# Sequence variants of a minibinder against a Bradyrhizobium DUF6894 protein

The target is a DUF6894 domain-containing protein from Bradyrhizobium.

Target sequence: MPRFYFDYHDCNEVIIDDVGYDLSDRLAVRRLALESLGQAILDGASRNVLGQLAIEVRDAAGPVLRVSATIEMEEPRR

Starting binder sequence: NVYRIPGRRLREPGVTLIIRLEVETPFKVTAEEALREAAEALRKVLKRNGYSDKEINEIIEEYLSSAIQ

Predicted complex (target, then binder):
């Protein structure tokens, strides 16, 4: 069963997944990546993380999938 | 593509979320399929973070309407 690692990136830091998840199909990989991105969005918003953040998925052969989002603060002007 | 969700519908007022989904993968994904999967994932995450069904529906509907084109 292939193992996949879900690394987190933002403008300030990179958190490497050194544990991994054993997943047997590509839908599970994509779904978990999107769920991880969604959680990162919520965590980033509560911590005022601005800019691009991403989940990079890799396996033993290298990068497999990347999903990303951008957080922008609303600026009330006028 | 850039999609905006007003931060007032999330628990962090004053934050506008701009979500651009970028997937680098060898397998094909239609825009509709990618959008549906992202919305499902977002709904699951919001639910587990204590958002009510009403709040979640408003966020997802705005996300989908801004993503279609």
């Amino acid at each position: 069963m292939p193992r996949f690692y879900f690394d987190y990136h933002d403008c300030n830091e990179v958190i490497i997944d050194d544990v991994g998840y054993d997943l047997s199909d590509r839908l599970a990989v994509r779904r978990l990546a999107l769920e991880s991105l969604g959680q990162a969005i919520l965590d980033g918003a509560s911590r005022n993380v601005l800019g691009q953040l991403a989940i990079e998925v890799r396996d033993a052969a290298g990068p497999v999938l990347r999903v990303s989002a951008t957080i922008e603060m609303e600026e009330p002007r006028r | 593509n850039v999609y905006r969700i007003p931060g007032r519908r999330l628990r962090e007022p004053g934050v506008t979320l701009i979500i651009r989904l970028e997937v680098e993968t060898p397998f094909k994904v239609t825009a509709e399929e990618a959008l549906r999967e992202a919305a499902e994932a977002l709904r699951k995450v919001l639910k587990r973070n204590g958002y009510s069904d009403k709040e979640i529906n408003e966020i997802i509907e705005e996300y989908l309407s801004s993503a279609i084109q």

All structures described here are computed, and the effect of each mutation is inferred from those predictions rather than measured.

## 1. Glu12Leu

Glu12, on the binder's second strand, lies against target Ala45 and Ser46. Replacing it with leucine is predicted to boost binding greatly, and this variant becomes the baseline, the design on which further mutations are made and judged.

Leu12 only grazes target Ala45, so the benefit may come from removing a charge from a partly covered site. Contacts also shift elsewhere. Target Glu74 gains a salt bridge with binder Arg9 and a backbone hydrogen bond with binder Thr16, while the backbone bond between binder Ile18 and target Thr70 is lost, suggesting that the paired strands realign.

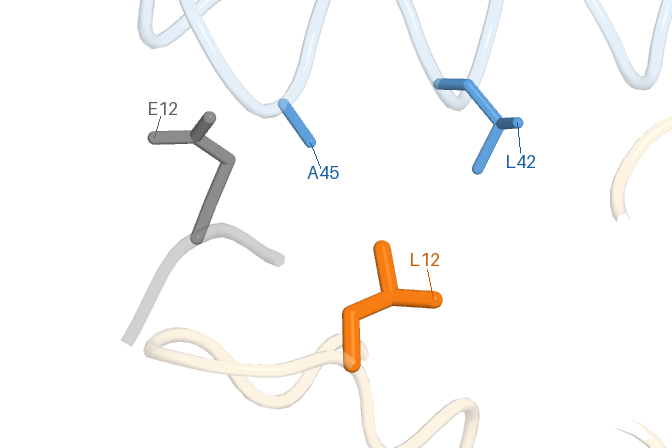
Glu12Leu near target Leu42 and Ala45, with the old binder laid onto the new pose, the old side chain in gray, the new one in orange and target residues in blue. Dashes in these pictures mark polar contacts in a single prediction; only those that persist from model to model count as bonds in the text.

## 2. Arg48Lys

Arg48, in the binder's first helix, forms a salt bridge with target Glu35. Lysine here is predicted to be harmless but no improvement, so the baseline stands. Lys48 loses the bridge and only brushes target Gln39, which suggests that this ion pair contributes little.

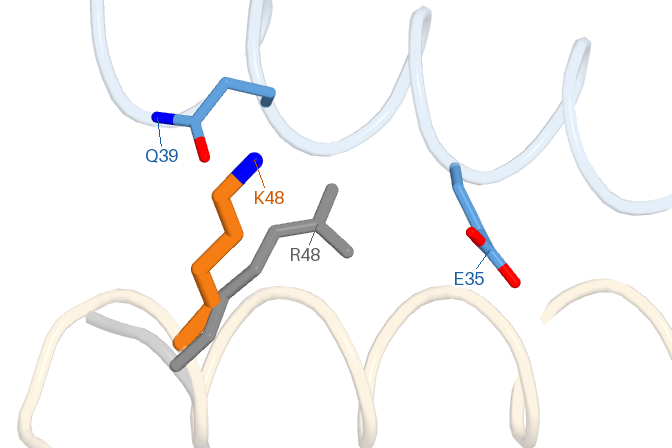
Arg48Lys with target Glu35 and Gln39.

## 3. Ala41Pro

Ala41, in the same helix, rests against Leu34 and Glu35 of the target's helix. A proline in its place is expected to hurt and is not kept. Pro41 retains both contacts and adds target Arg31, but binder Leu21 and Val45 each lose a contact. The likely cost lies in the backbone, since proline lacks the amide hydrogen needed for regular helical bonding.

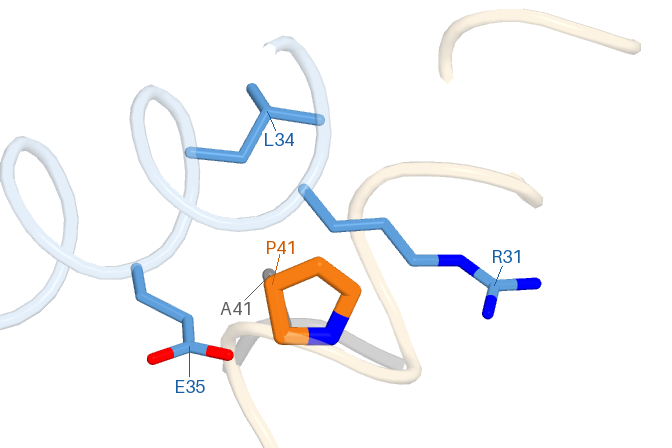
Ala41Pro with target Arg31, Leu34 and Glu35.

## 4. Val45Thr

One turn further along, binder Val45 meets target Glu35, Gly38 and Gln39. Its mutation to threonine is predicted to be neutral, and valine stays. Thr45 hydrogen-bonds to the backbone of target Glu35 and touches target Gly38, Gln39 and Leu42. Threonine has nearly the shape of valine, and finding a partner for its hydroxyl probably offsets the added polarity.

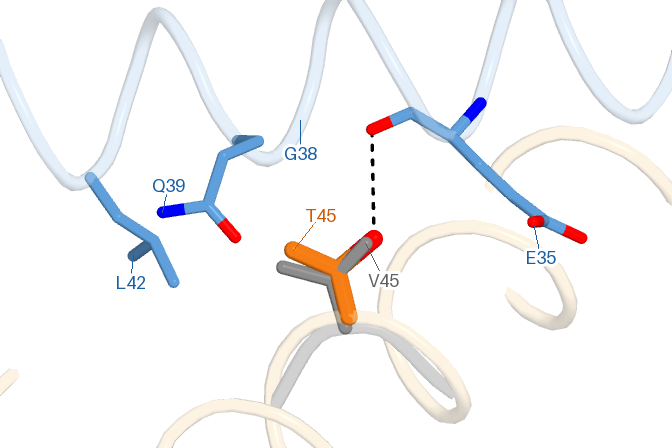
Val45Thr with target Glu35, Gly38, Gln39 and Leu42.

## 5. Arg48Gln

This round exchanges binder Arg48, the salt-bridge partner of target Glu35, for uncharged glutamine. Predicted binding is essentially unchanged, as is the baseline. Gln48 makes no persistent contact with the target. Together with the lysine variant, this implies that neither the bridge nor the positive charge is required here.

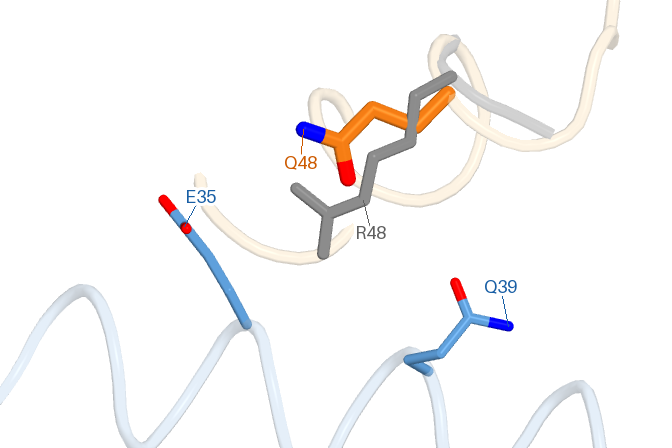
Arg48Gln with target Glu35 and Gln39.

## 6. Asn49Glu

Asn49 of the binder helix hydrogen-bonds to target Gln39 and leans on target Leu42. Glutamate is expected neither to help nor to hurt, and is not adopted. Glu49 keeps the hydrogen bond, gives up the leucine contact and comes close to the like charge of target Asp43. Water may screen that repulsion enough to make it tolerable.

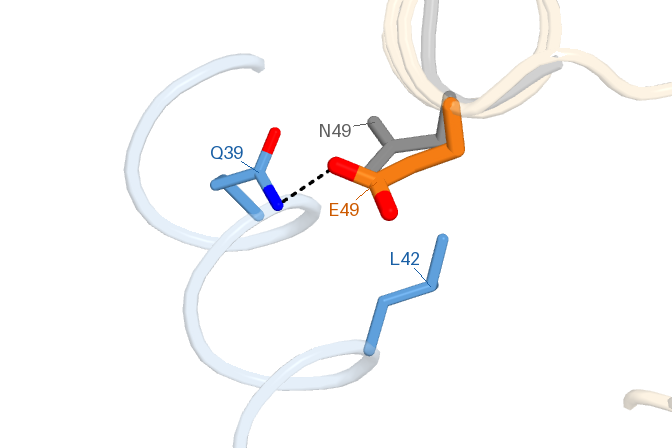
Asn49Glu with target Gln39 and Leu42.

## 7. Val45Tyr

Binder Val45, seated against target Glu35, Gly38 and Gln39, now becomes tyrosine. The result is a large predicted loss, and the mutation is discarded.

Tyr45 touches target Gln39 and Leu42 and hydrogen-bonds to target Asp43, but leaves Glu35 and Gly38. Binder Ala41 also parts from target Leu34, and binder Ile19 from target Ile71. Since valine and threonine both fit, the ring is probably too bulky for the space between the helices, and a few new contacts elsewhere do not compensate.

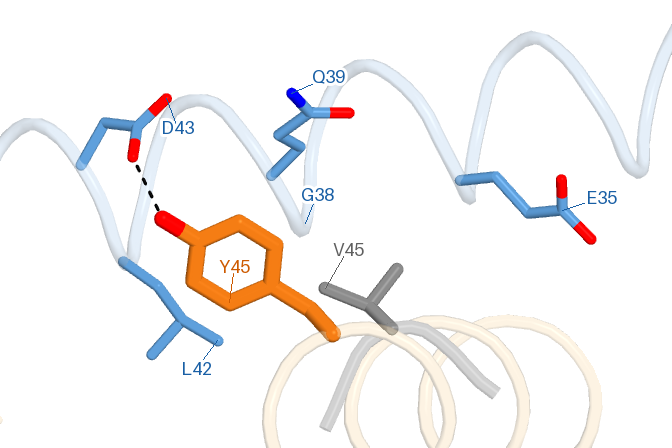
Val45Tyr with target Glu35, Gly38, Gln39, Leu42 and Asp43.

## 8. Glu24Asp

Glu24, on the binder's third strand, shares a backbone hydrogen bond with target Arg66. Shortening it to aspartate has no appreciable predicted effect, so glutamate remains. Asp24 makes the same bond, as is reasonable for an interaction that uses no side-chain atoms.

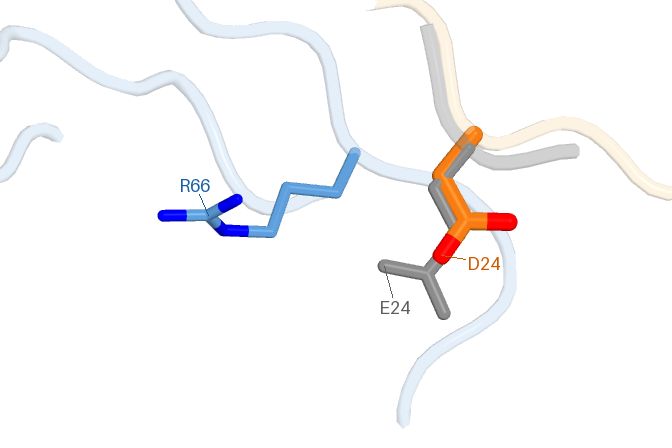
Glu24Asp with target Arg66.

## 9. Val23Ile

The neighbouring binder residue, Val23, touches Val67 on the target's strand. Isoleucine is predicted to be harmless without displacing the baseline. Ile23 meets the same valine. Both side chains are branched, nonpolar and suited to strands, and the extra carbon finds no new partner.

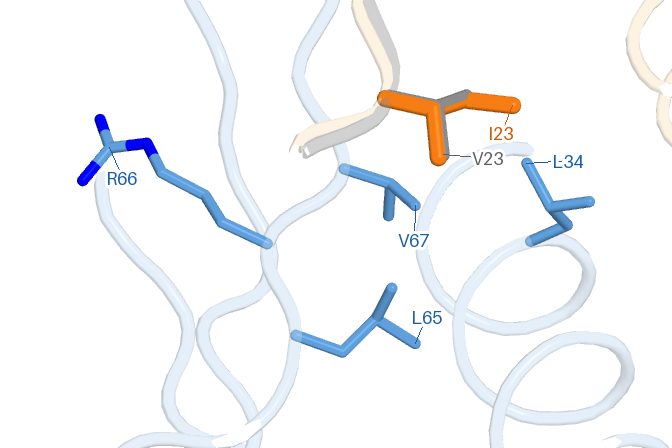
Val23Ile with target Leu34, Leu65, Arg66 and Val67.

## 10. Thr16Ile

Thr16, also on the binder's third strand, lies against target Glu74 and pairs with its backbone. With isoleucine, predicted binding holds level, and threonine is retained. Ile16 preserves both interactions, although binder Arg9 and Lys44 lose some packing against the target. The backbone appears to matter more here than the hydroxyl.

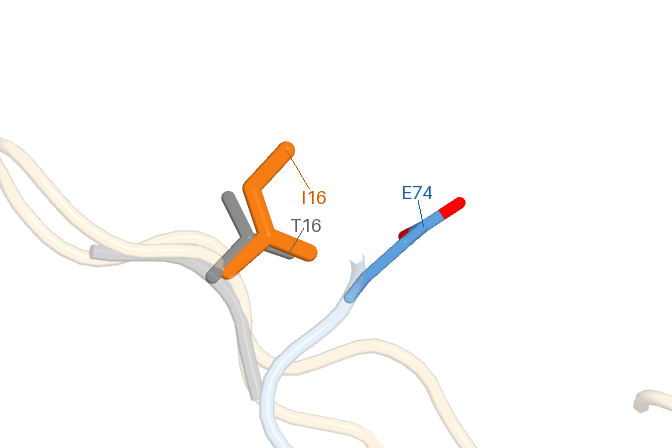
Thr16Ile with target Glu74.

## 11. Leu42Phe

The binder's own Leu42, in its first helix, makes only glancing contact with target Gly38. Mutation to phenylalanine brings neither a predicted gain nor a loss, and is not carried forward. The ring settles against target Gly38 and Ile41. The contacts do not explain why this fuller packing yields no benefit.

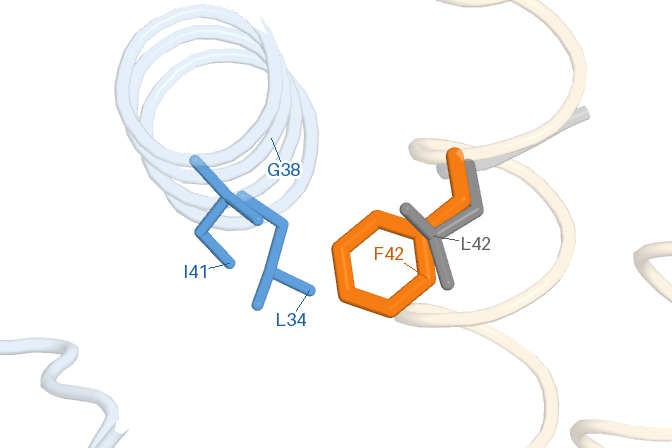
Binder Leu42Phe with target Leu34, Gly38 and Ile41.

## 12. Leu21Phe

Leu21 extends from the binder's third strand to target Leu34. Phenylalanine at this position is expected to make little difference, and the baseline keeps leucine. Phe21 instead reaches target Leu37, Ile41 and Ala69, while binder Leu17 picks up target Ala45. One set of nonpolar contacts seems to replace another of similar worth.

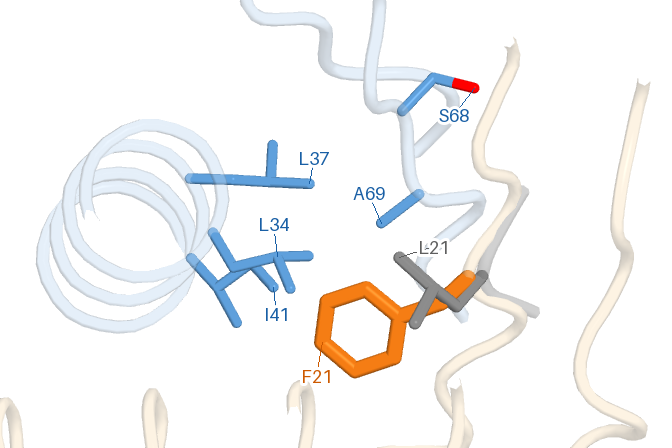
Leu21Phe with target Leu34, Leu37, Ile41, Ser68 and Ala69.

## 13. Leu21Thr

The same binder leucine, in contact with target Leu34, is changed to the smaller, polar threonine. This too is predicted to be harmless, with no change of baseline. Thr21 only skims target Leu37, Ser68 and Ala69, and binder Ile19 loses target Ile71. Tolerance of such different side chains suggests that close packing at position 21 is not decisive.

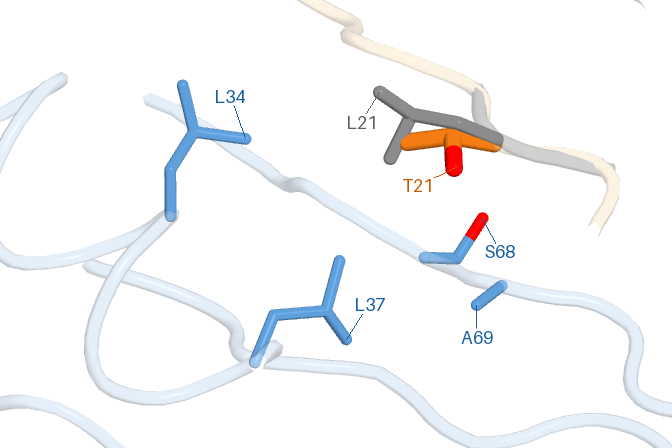
Leu21Thr with target Leu34, Leu37, Ser68 and Ala69.

## 14. Phe27Glu

Phe27 sits in a binder loop, against target Arg26. Substituting glutamate is predicted to be helpful, and the mutation joins Glu12Leu in the baseline.

Glu27 still lies along target Arg26 and now forms salt bridges with both Arg26 and Arg30, although binder Lys44 loses its packing against target Glu35. The two arginines are about a helical turn apart and create a positive patch, which a carboxylate probably complements better than an aromatic ring does.

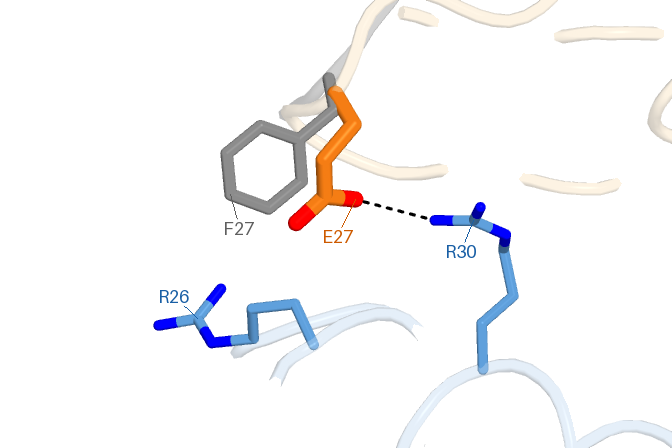
Phe27Glu with target Arg26 and Arg30.

## 15. Arg20Asn

Arg20, in the middle of the binder's third strand, pairs with the backbone of target Thr70 and forms a salt bridge with target Glu72. Asparagine is predicted to diminish binding, so arginine stays. Asn20 keeps the backbone bond but loses the bridge. The missing charge pair is the likely cause, perhaps compounded by asparagine's weaker preference for strands.

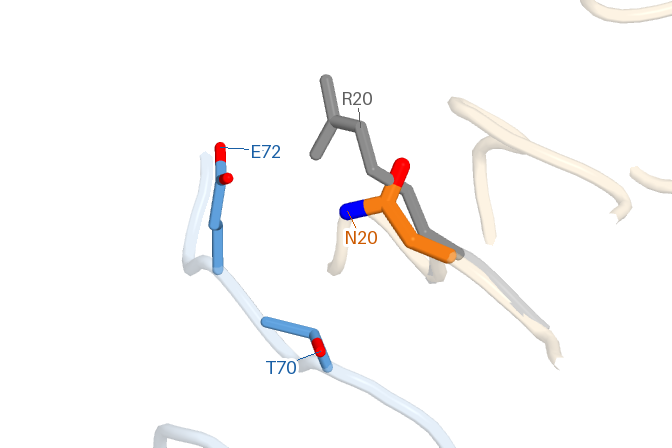
Arg20Asn with target Thr70 and Glu72.

## 16. Ala34Leu

Ala34, in the binder's first helix, has no consistent contact with the target. Enlarging it to leucine gives a predicted gain, and this variant becomes the baseline. The new side chain reaches target Arg30. Arginine has a hydrocarbon stem beneath its charged tip, so leucine plausibly adds nonpolar contact while leaving the tip free for salt bridges. This appears to outweigh a lost contact between binder Val45 and target Leu42.

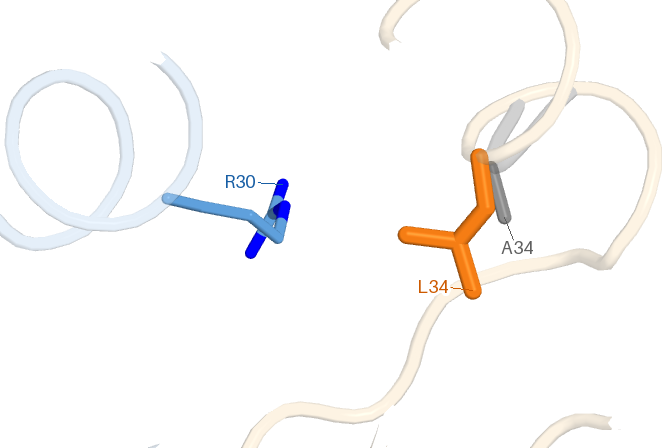
Binder Ala34Leu with target Arg30.

## 17. Glu27Asp

In the current baseline, the binder's loop residue Glu27 rests against target Arg26 and forms a salt bridge with target Arg30. Aspartate is expected to serve about equally well, and glutamate is kept. Asp27 bridges to both arginines, supporting the view that negative charge matters more here than side-chain length.

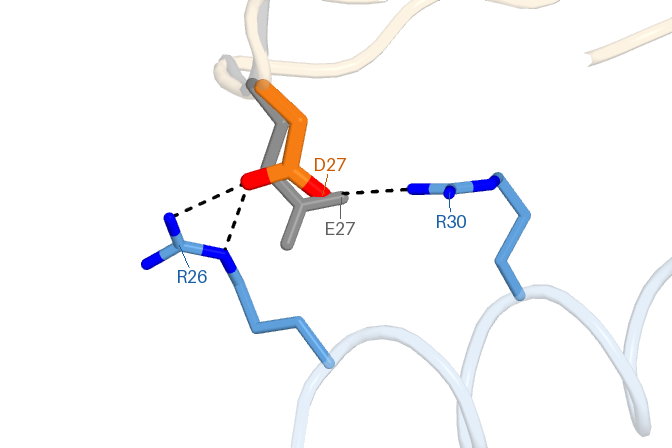
Glu27Asp with target Arg26 and Arg30.

## 18. Gly7Ala

Gly7 lies in a binder loop and has no lasting partner on the target. The change to alanine is predicted to be neutral and is left out of the baseline. Ala7 finds no partner either, and the loop apparently accommodates the added methyl group.

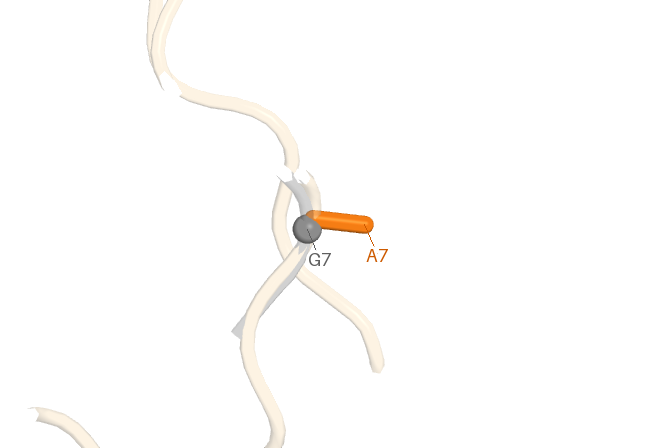
Gly7Ala, with no target residue near enough to be drawn.

## 19. Val15Leu

Val15, early in the binder's third strand, touches target Met73. Leucine leaves predicted binding about where it is, so the baseline is unaltered. Leu15 contacts target Ala45 instead, in what is probably an even exchange of nonpolar partners.

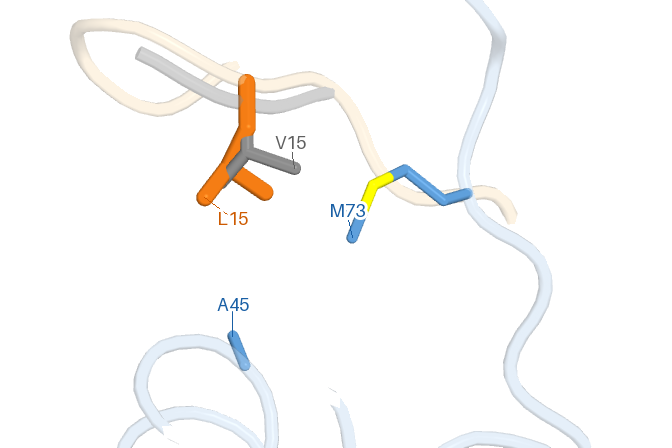
Val15Leu with target Ala45 and Met73.

## The best design and what the target favors

The best design of the series carries Glu12Leu, Phe27Glu and Ala34Leu. It shows a large predicted gain over the starting binder, and its interface is modelled with confidence.

Final binder sequence: NVYRIPGRRLRLPGVTLIIRLEVETPEKVTAEELLREAAEALRKVLKRNGYSDKEINEIIEEYLSSAIQ

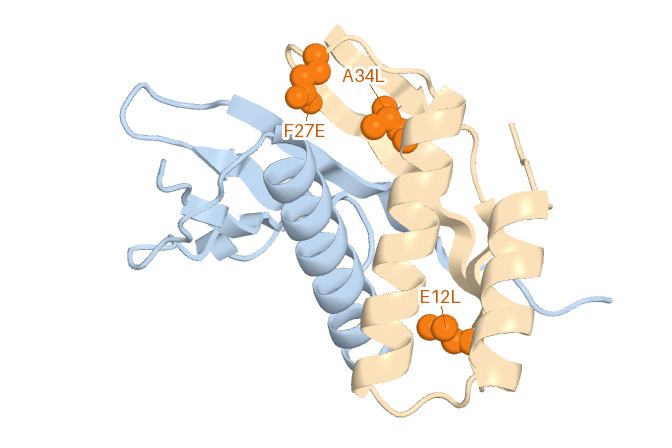
The whole final complex, with the target in pale blue, the binder in pale orange and the side chains changed by Glu12Leu, Phe27Glu and Ala34Leu as orange spheres.

The predictions favor a binder that pairs a strand with the target's strand and lays a helix along the target's helix. Binder residues 16, 18, 20, 22 and 24 form backbone hydrogen bonds with target Glu74, Glu72, Thr70, Ser68 and Arg66, respectively. The alternating binder residues Val15, Leu17, Ile19, Leu21 and Val23 supply nonpolar contacts, with some latitude at the tested positions 15, 21 and 23. Arginine is preferred to asparagine at position 20, opposite target Glu72. On the binder's second strand, Arg9 pairs with target Glu74, and position 12 strongly favors leucine over glutamate despite making little direct contact.

Around target Arg26 and Arg30, the predictions favor negative charge supported by nonpolar packing. Either glutamate or aspartate suits binder position 27, and leucine is preferred to alanine at position 34. Binder Glu33 and Glu37 add salt bridges to target Arg30, though their contributions are untested.

Further along the binder helix, compact side chains suit the close approach to the target: alanine at position 41, and valine or threonine at position 45, facing target Gly38. Binder Lys44 and Leu46 flank these, meeting target Glu35 and Leu42 respectively, while binder positions 42, 48 and 49 tolerate the substitutions tried. Within this helix, the predictions argue against proline at position 41 and, most strongly, against a bulky ring such as tyrosine at position 45.